Shaping a minibinder for a DNA binding protein

Our target is a DNA binding protein, or possibly one domain of it. The site is mostly helical, with several arginines and a nonpolar patch that extends into a loop.

Here is the target: MATDKTQGLPHVAAATAAEIAAAAIAPFVQKRLASLTRSRDACEAELKIVSDVPGFEARVKYLTKRVQDLNSQIFPLVNK

And here is our 92-residue starting binder: DEIISAFEIPITKEVDGEEIEYFQLIELKKEGDKKVVEVEIEDKNGKVDKESLKLIKKGKEIGKEILKKPNFKFNKKNVKEIFKIIDKYLEN

Predicted starting complex, target first:
């Protein structure tokens, strides 16, 4: 797949098997990152609402742990 | 046409003698005048299986019931009522 950068492609070299495999995986990584981020944002938003609501202490504990777990999966994907 | 509320529910099911935890993200959206429910579900490893497909249908039922409320955006005043709906469907 050609990039949308148009500065005179210096050479169109045949893609290696590794380059083809990497290009096929990148959309999956971006989809995974988007899914994790939607979950994390939803959990954080709810946590702000239920943190001081009586009877939701177990939910608060779940959301707190879940946000930590989601961030641990998100940060490596963003930092690569 | 944006997400109005979203919440994630952990669901544990026994599949072939193994206990599997799924994470069900339910998103309530508004597209013009139309209210839409979208559901994503996967286990802790990001995988989708036949049981997760059944749970998607149930998640859409939960979302549709919540959308019947005039105020379905999560807030401190309605969160208990919203979770009563969620719990009712999870028990069935």
């Amino acid at each position: 797949m050609a990039t949308d950068k148009t500065q005179g492609l210096p050479h169109v070299a045949a893609a290696t098997a590794a380059e083809i495999a990497a290009a096929a995986i990148a959309p999956f990584v971006q989809k995974r990152l988007a899914s994790l981020t939607r979950s994390r944002d939803a959990c954080e938003a709810e946590l702000k609402i239920v943190s001081d609501v009586p009877g939701f202490e177990a939910r608060v504990k779940y959301l707190t742990k879940r946000v930590q777990d989601l961030n641990s999966q998100i940060f490596p994907l963003v930092n690569k | 046409d944006e997400i109005i509320s979203a919440f994630e529910i952990p669901i544990t099911k026994e599949v072939d003698g193994e206990e599997i935890e799924y994470f069900q993200l339910i998103e309530l959206k508004k597209e013009g005048d139309k209210k839409v429910v979208e559901v994503e579900i996967e286990d802790k490893n990001g995988k989708v299986d036949k049981e997760s497909l059944k749970l998607i249908k149930k998640g859409k039922e939960i979302g549709k019931e919540i959308l019947k409320k005039p105020n379905f955006k999560f807030n401190k005043k309605n969160v208990k009522e919203i979770f009563k709906i969620i719990d009712k469907y999870l028990e069935n």

The binder's strands face target arginines R32, R38 and R66, while a loop and its second helix cover target E46, I49 and F56. Every structure and binding effect here is computed, not measured. We compare each round with the best design so far, which we call the template.

We begin with K80W in the binder's second helix, where lysine rests on target F56. Predicted affinity hardly moves, so we keep the lysine. Tryptophan reaches target G55 as well as F56, but the extra contact apparently adds little.

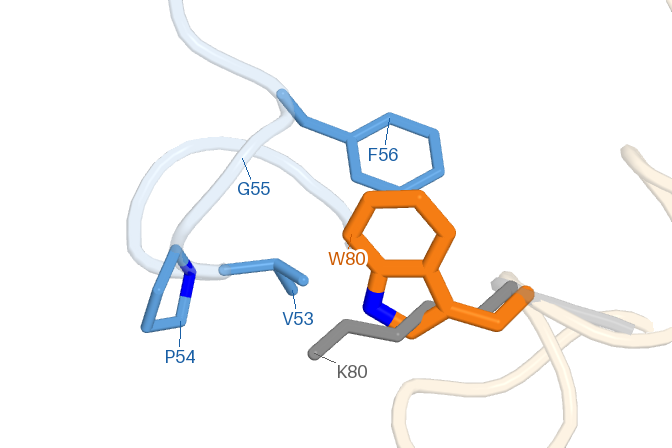
K80W near target G55 and F56, with the old side chain gray, the new one orange and target residues blue. Throughout, dashed lines are the polar contacts of just the one model drawn; the text counts only contacts that most of the models share.

Next come F23D, replacing a second-strand ring that lies against target R66, and N75W, at a loop position that grazes target I49. The pair is predicted to bind far more weakly and is dropped. The binder cannot be placed reliably, so contacts offer no explanation.

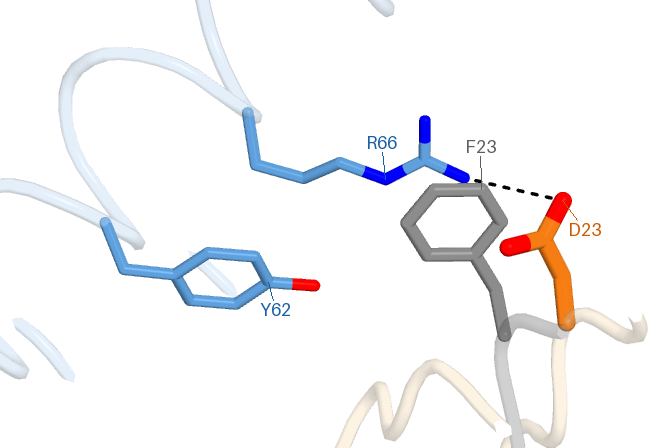
F23D with target Y62 and R66.

Also on the second strand, L25F changes a leucine touching target R38 and S39. Predicted binding is about the same, and leucine stays. The ring adds target A42 while binder E8 loses contact with target C43, perhaps an even trade.

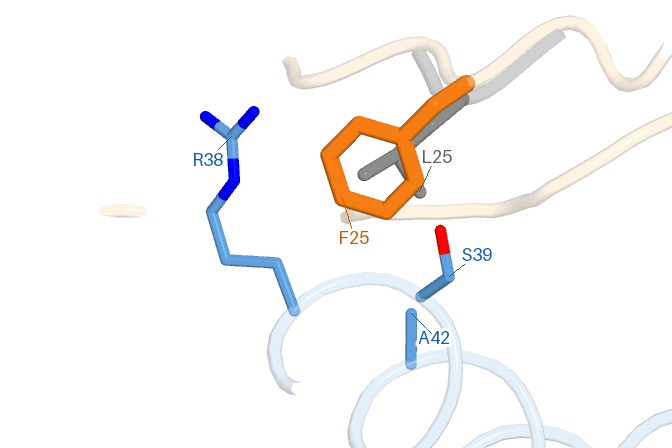
L25F with target R38, S39 and A42.

Round four tries F74L in the loop, where phenylalanine leans on target E46. Predicted affinity rises, and this becomes the template. Leucine touches both E46 and I49 of the target, and binder K76 gains target V53. The smaller, branched side chain probably fits this nonpolar edge better.

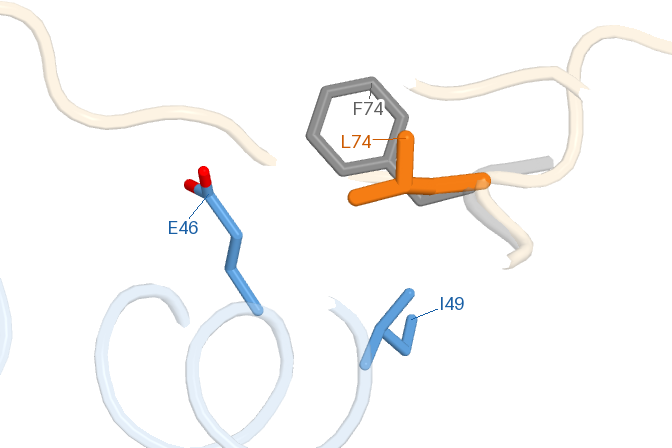
F74L with target E46 and I49.

Now we pair I3L, on the first strand and off the interface, with F83H, where the second helix meets target E46, F56 and R59. Together they are predicted to boost binding, and both carry forward. Histidine keeps F56 and R59 and hydrogen bonds to E46, although binder K76 and V79 lose target V53. Giving the carboxylate a polar partner plausibly helps, but we cannot separate the two substitutions.

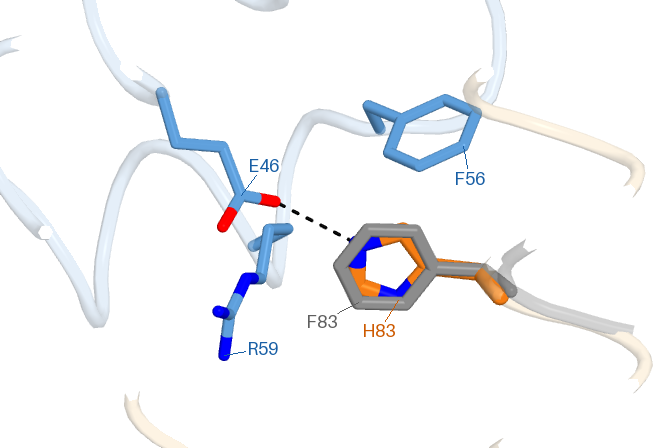
F83H with target E46, F56 and R59.

On the third strand, E40D shortens an acid that forms a salt bridge with target R38. The change is predicted to be harmless but no improvement, so the template stands. Aspartate keeps the bridge, and binder E27 forms another to R38. Either length seems to serve.

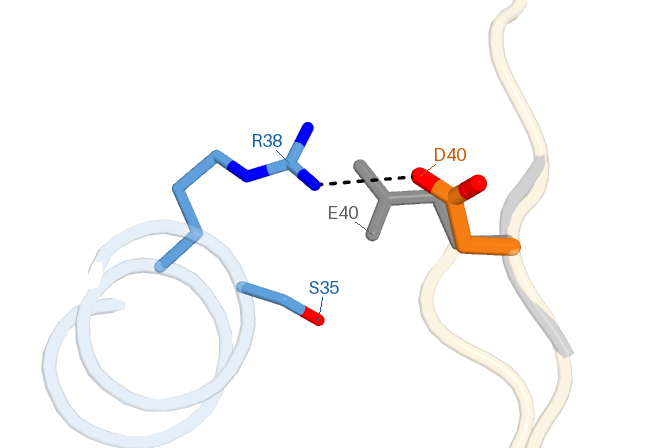
E40D with target S35 and R38.

With H83Y we replace the histidine that bonds to target E46 and touches F56 and R59. Predicted affinity holds level, and histidine remains. Tyrosine contacts all three and hydrogen bonds to both E46 and R59, suggesting that either polar ring suits this spot.

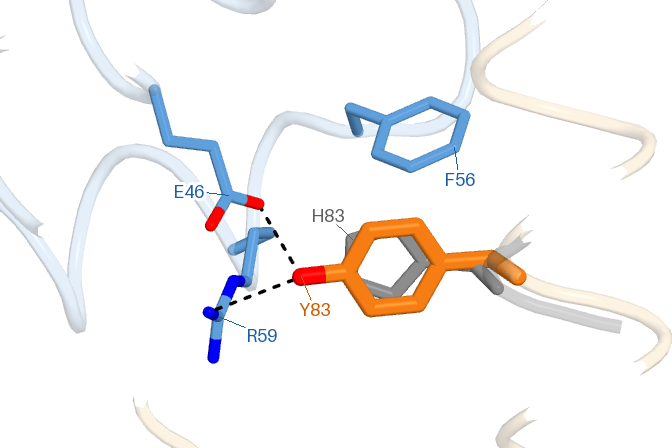
H83Y with target E46, F56 and R59.

Round eight combines A6Y, L25D and E27A on the strands with N75S in the loop. L25 sits against target R38 and S39, while A6, E27 and N75 only brush target A42, R38 and I49, respectively. This design underperforms badly in silico and is discarded. Y6 and D25 both hydrogen bond to target S39, but position 25 loses its packing, and binder E42 loses its bridge to target R32. Those losses may outweigh the new bonds.

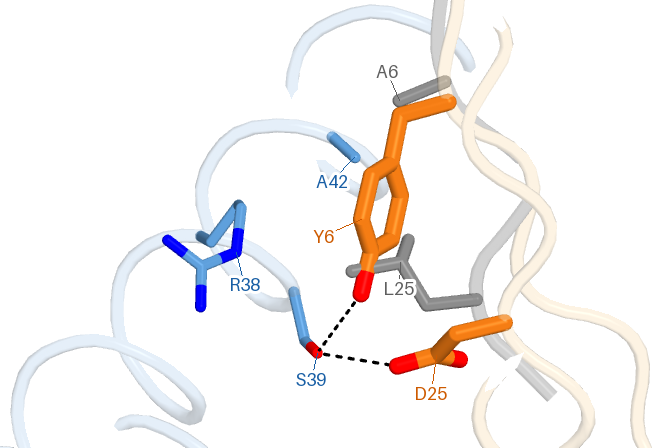
A6Y and L25D with target R38, S39 and A42.

Consider E8P with E42N. On the first strand, E8 hydrogen bonds to target S39 and Y62, touches C43 and pairs with R66. On the third, E42 pairs with target R32. Predicted affinity falls sharply, and we keep neither substitution. Proline retains C43 and a backbone bond to target R59, but both salt bridges and the bonds to S39 and Y62 vanish. That loss is the likely cost, though proline may also strain the strand.

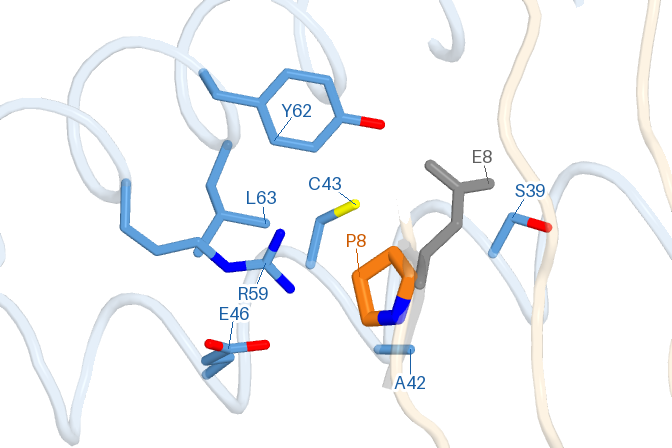
E8P with target S39, C43, R59 and Y62.

Round ten brings E8K, P10Y, G46W and H83W. E8 holds the network just described, nearby P10 touches target Y62, loop residue G46 skims target R32, and H83 bonds to target E46. The set is predicted to be very harmful and is left behind. All three new rings find contacts, but K8 loses the Y62 bond and puts a positive charge beside target R66. Repulsion is a reasonable suspect, though it is not tested alone.

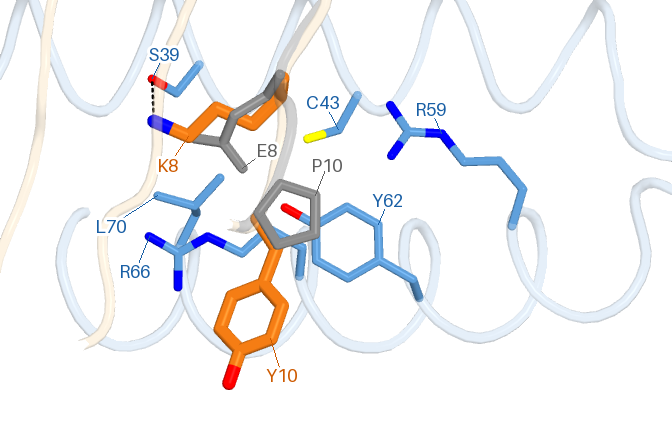
E8K and P10Y with target S39, Y62 and R66.

We turn to F7I, F23Y, E40D and I41A, all on strands. F7 lightly touches target A42 and E46, F23 lies on target R66, E40 pairs with target R38, and I41 has no lasting contact. The combination is predicted to bind more tightly and becomes our template. I7 now settles against E46, while Y23 and D40 keep their partners. Binder A6, E27 and the backbone of K44 engage target A42, R38 and R32, respectively. The sheet may sit better overall, but no single substitution earns the credit, and E40D alone was neutral.

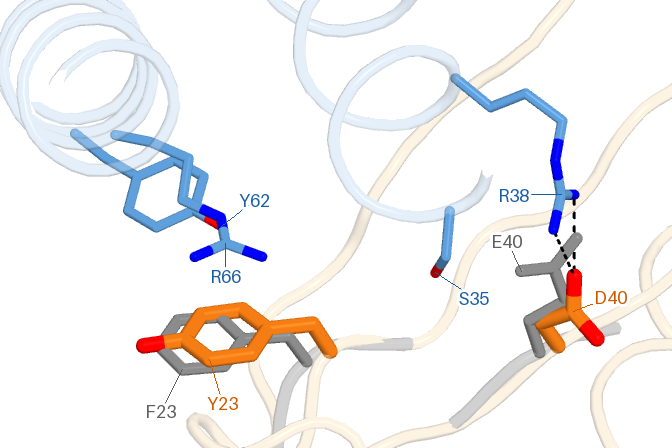
F23Y and E40D with target S35, R38, Y62 and R66.

V15K alters a first-strand valine with no stable target contact. It makes little difference in silico and is not retained. Lysine finds no partner either, which probably explains why.

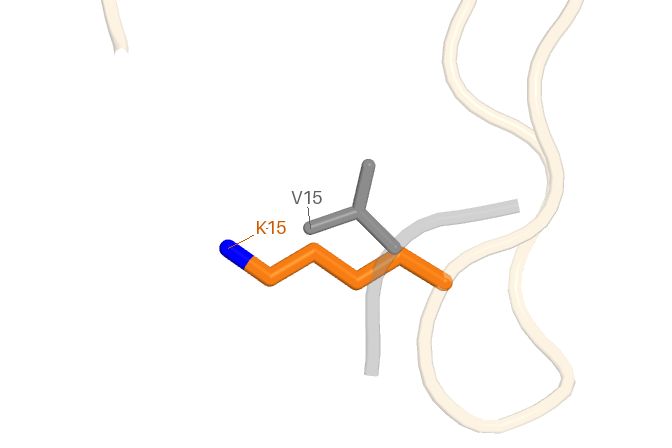
V15K, with no target residue close enough to draw.

Round thirteen tests Y23E, E42R, L74F and N75H. Y23 rests on target R66, and E42 bonds to target R32 and S35. In the loop, L74 covers target E46 and I49, and N75 grazes I49. The group is predicted to diminish binding, so we set it aside. E23 gains a salt bridge to R66, but R42 keeps only S35, binder K44 loses R32, and F74 makes scant contact. The losses seem to dominate, consistent with the earlier preference for leucine at 74.

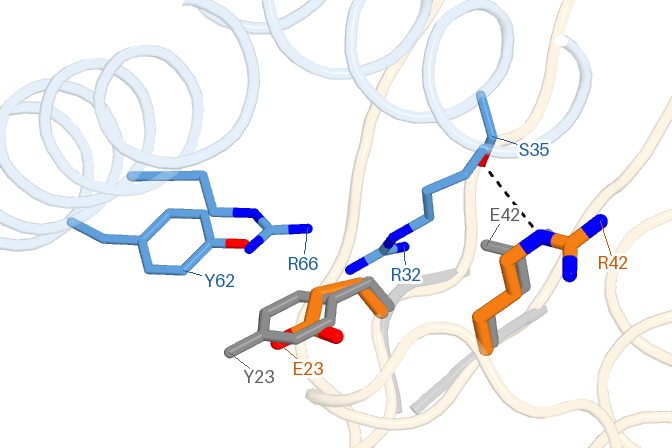
Y23E and E42R with target R32, S35, Y62 and R66.

Then we have E18K, on the second strand and clear of the target, with N45L, at a loop position that brushes target R32. Predicted affinity is essentially unchanged, and the template stays. Neither new side chain gains a firm contact, presumably the reason.

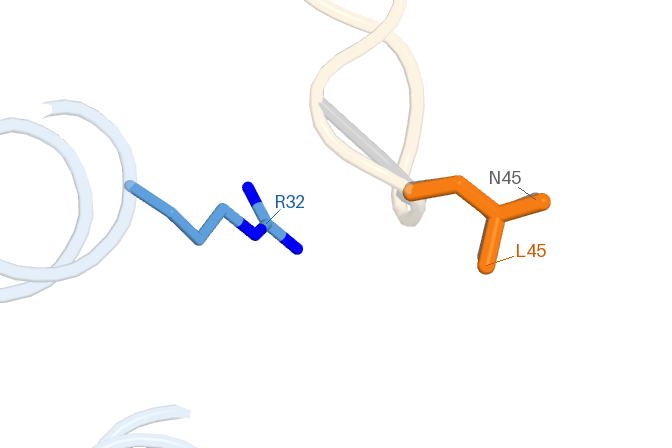
N45L with target R32.

Round fifteen joins I7L, E8Q, N75S and H83D. I7 and H83 both contact target E46, E8 bonds to target S39, Y62 and R66, and N75 skims target I49. This variant is predicted to bind much more weakly and is rejected. Q8 keeps S39 but loses Y62 and R66, L7 scarcely reaches E46, and D83 retains only target F56. Removing the charge at 8 and placing an acid near E46 could both contribute.

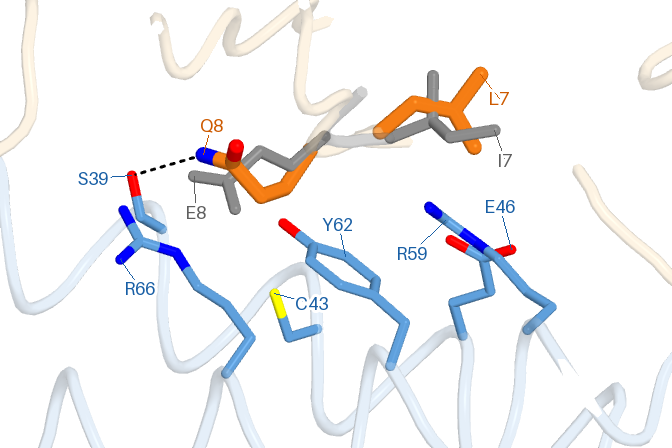
E8Q and I7L with target S39, E46, Y62 and R66.

We also try E18K alone, replacing that second-strand glutamate with no target partner. Predicted binding stays level, and glutamate is kept. Lysine likewise makes no steady contact, so charge here appears unimportant.

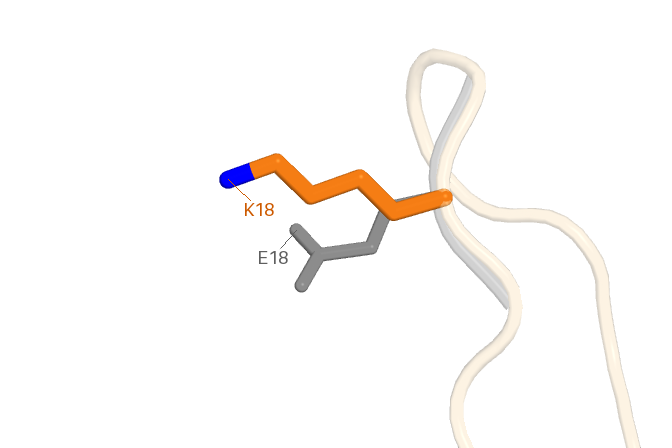
E18K, with no target residue within drawing range.

The best design is therefore the template from round eleven, carrying I3L, F7I, F23Y, E40D, I41A, F74L and F83H. It far outperforms the start in silico, and its interface is modelled with confidence.

Here is its sequence: DELISAIEIPITKEVDGEEIEYYQLIELKKEGDKKVVEVDAEDKNGKVDKESLKLIKKGKEIGKEILKKPNFKLNKKNVKEIHKIIDKYLEN

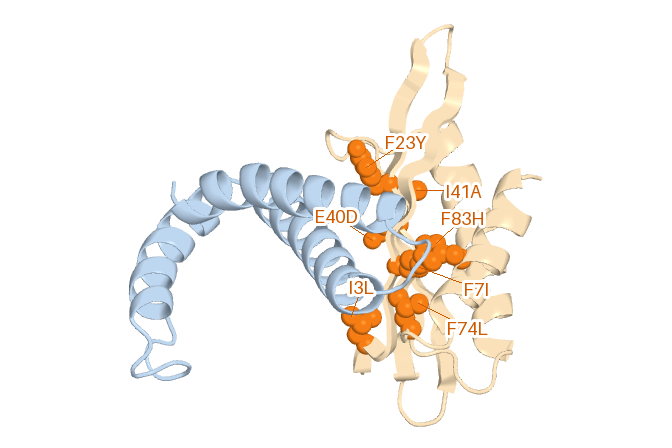
The final complex, with the target pale blue, the binder pale orange and side chains that differ from the start as orange spheres.

So what does this target want? Along the binder's strands, the predictions favor acids facing arginines: glutamate at 8 for target R66, S39 and Y62, acids at 27 and 40 for R38, and glutamate at 42 for R32. Around them, the favored design packs isoleucine at 7, an aromatic ring at 23 and a nonpolar side chain at 25. Near target E46, the predictions favor leucine at 74 and a hydrogen-bonding ring, histidine or tyrosine, at 83, with binder K76 and V79 covering the neighboring nonpolar patch.

They argue against removing the acids at 8 and 42, or placing aspartate at 23, 25 or 83, though all these warnings come from combined substitutions. And extra bulk at 25 or 80 adds contacts without raising predicted affinity.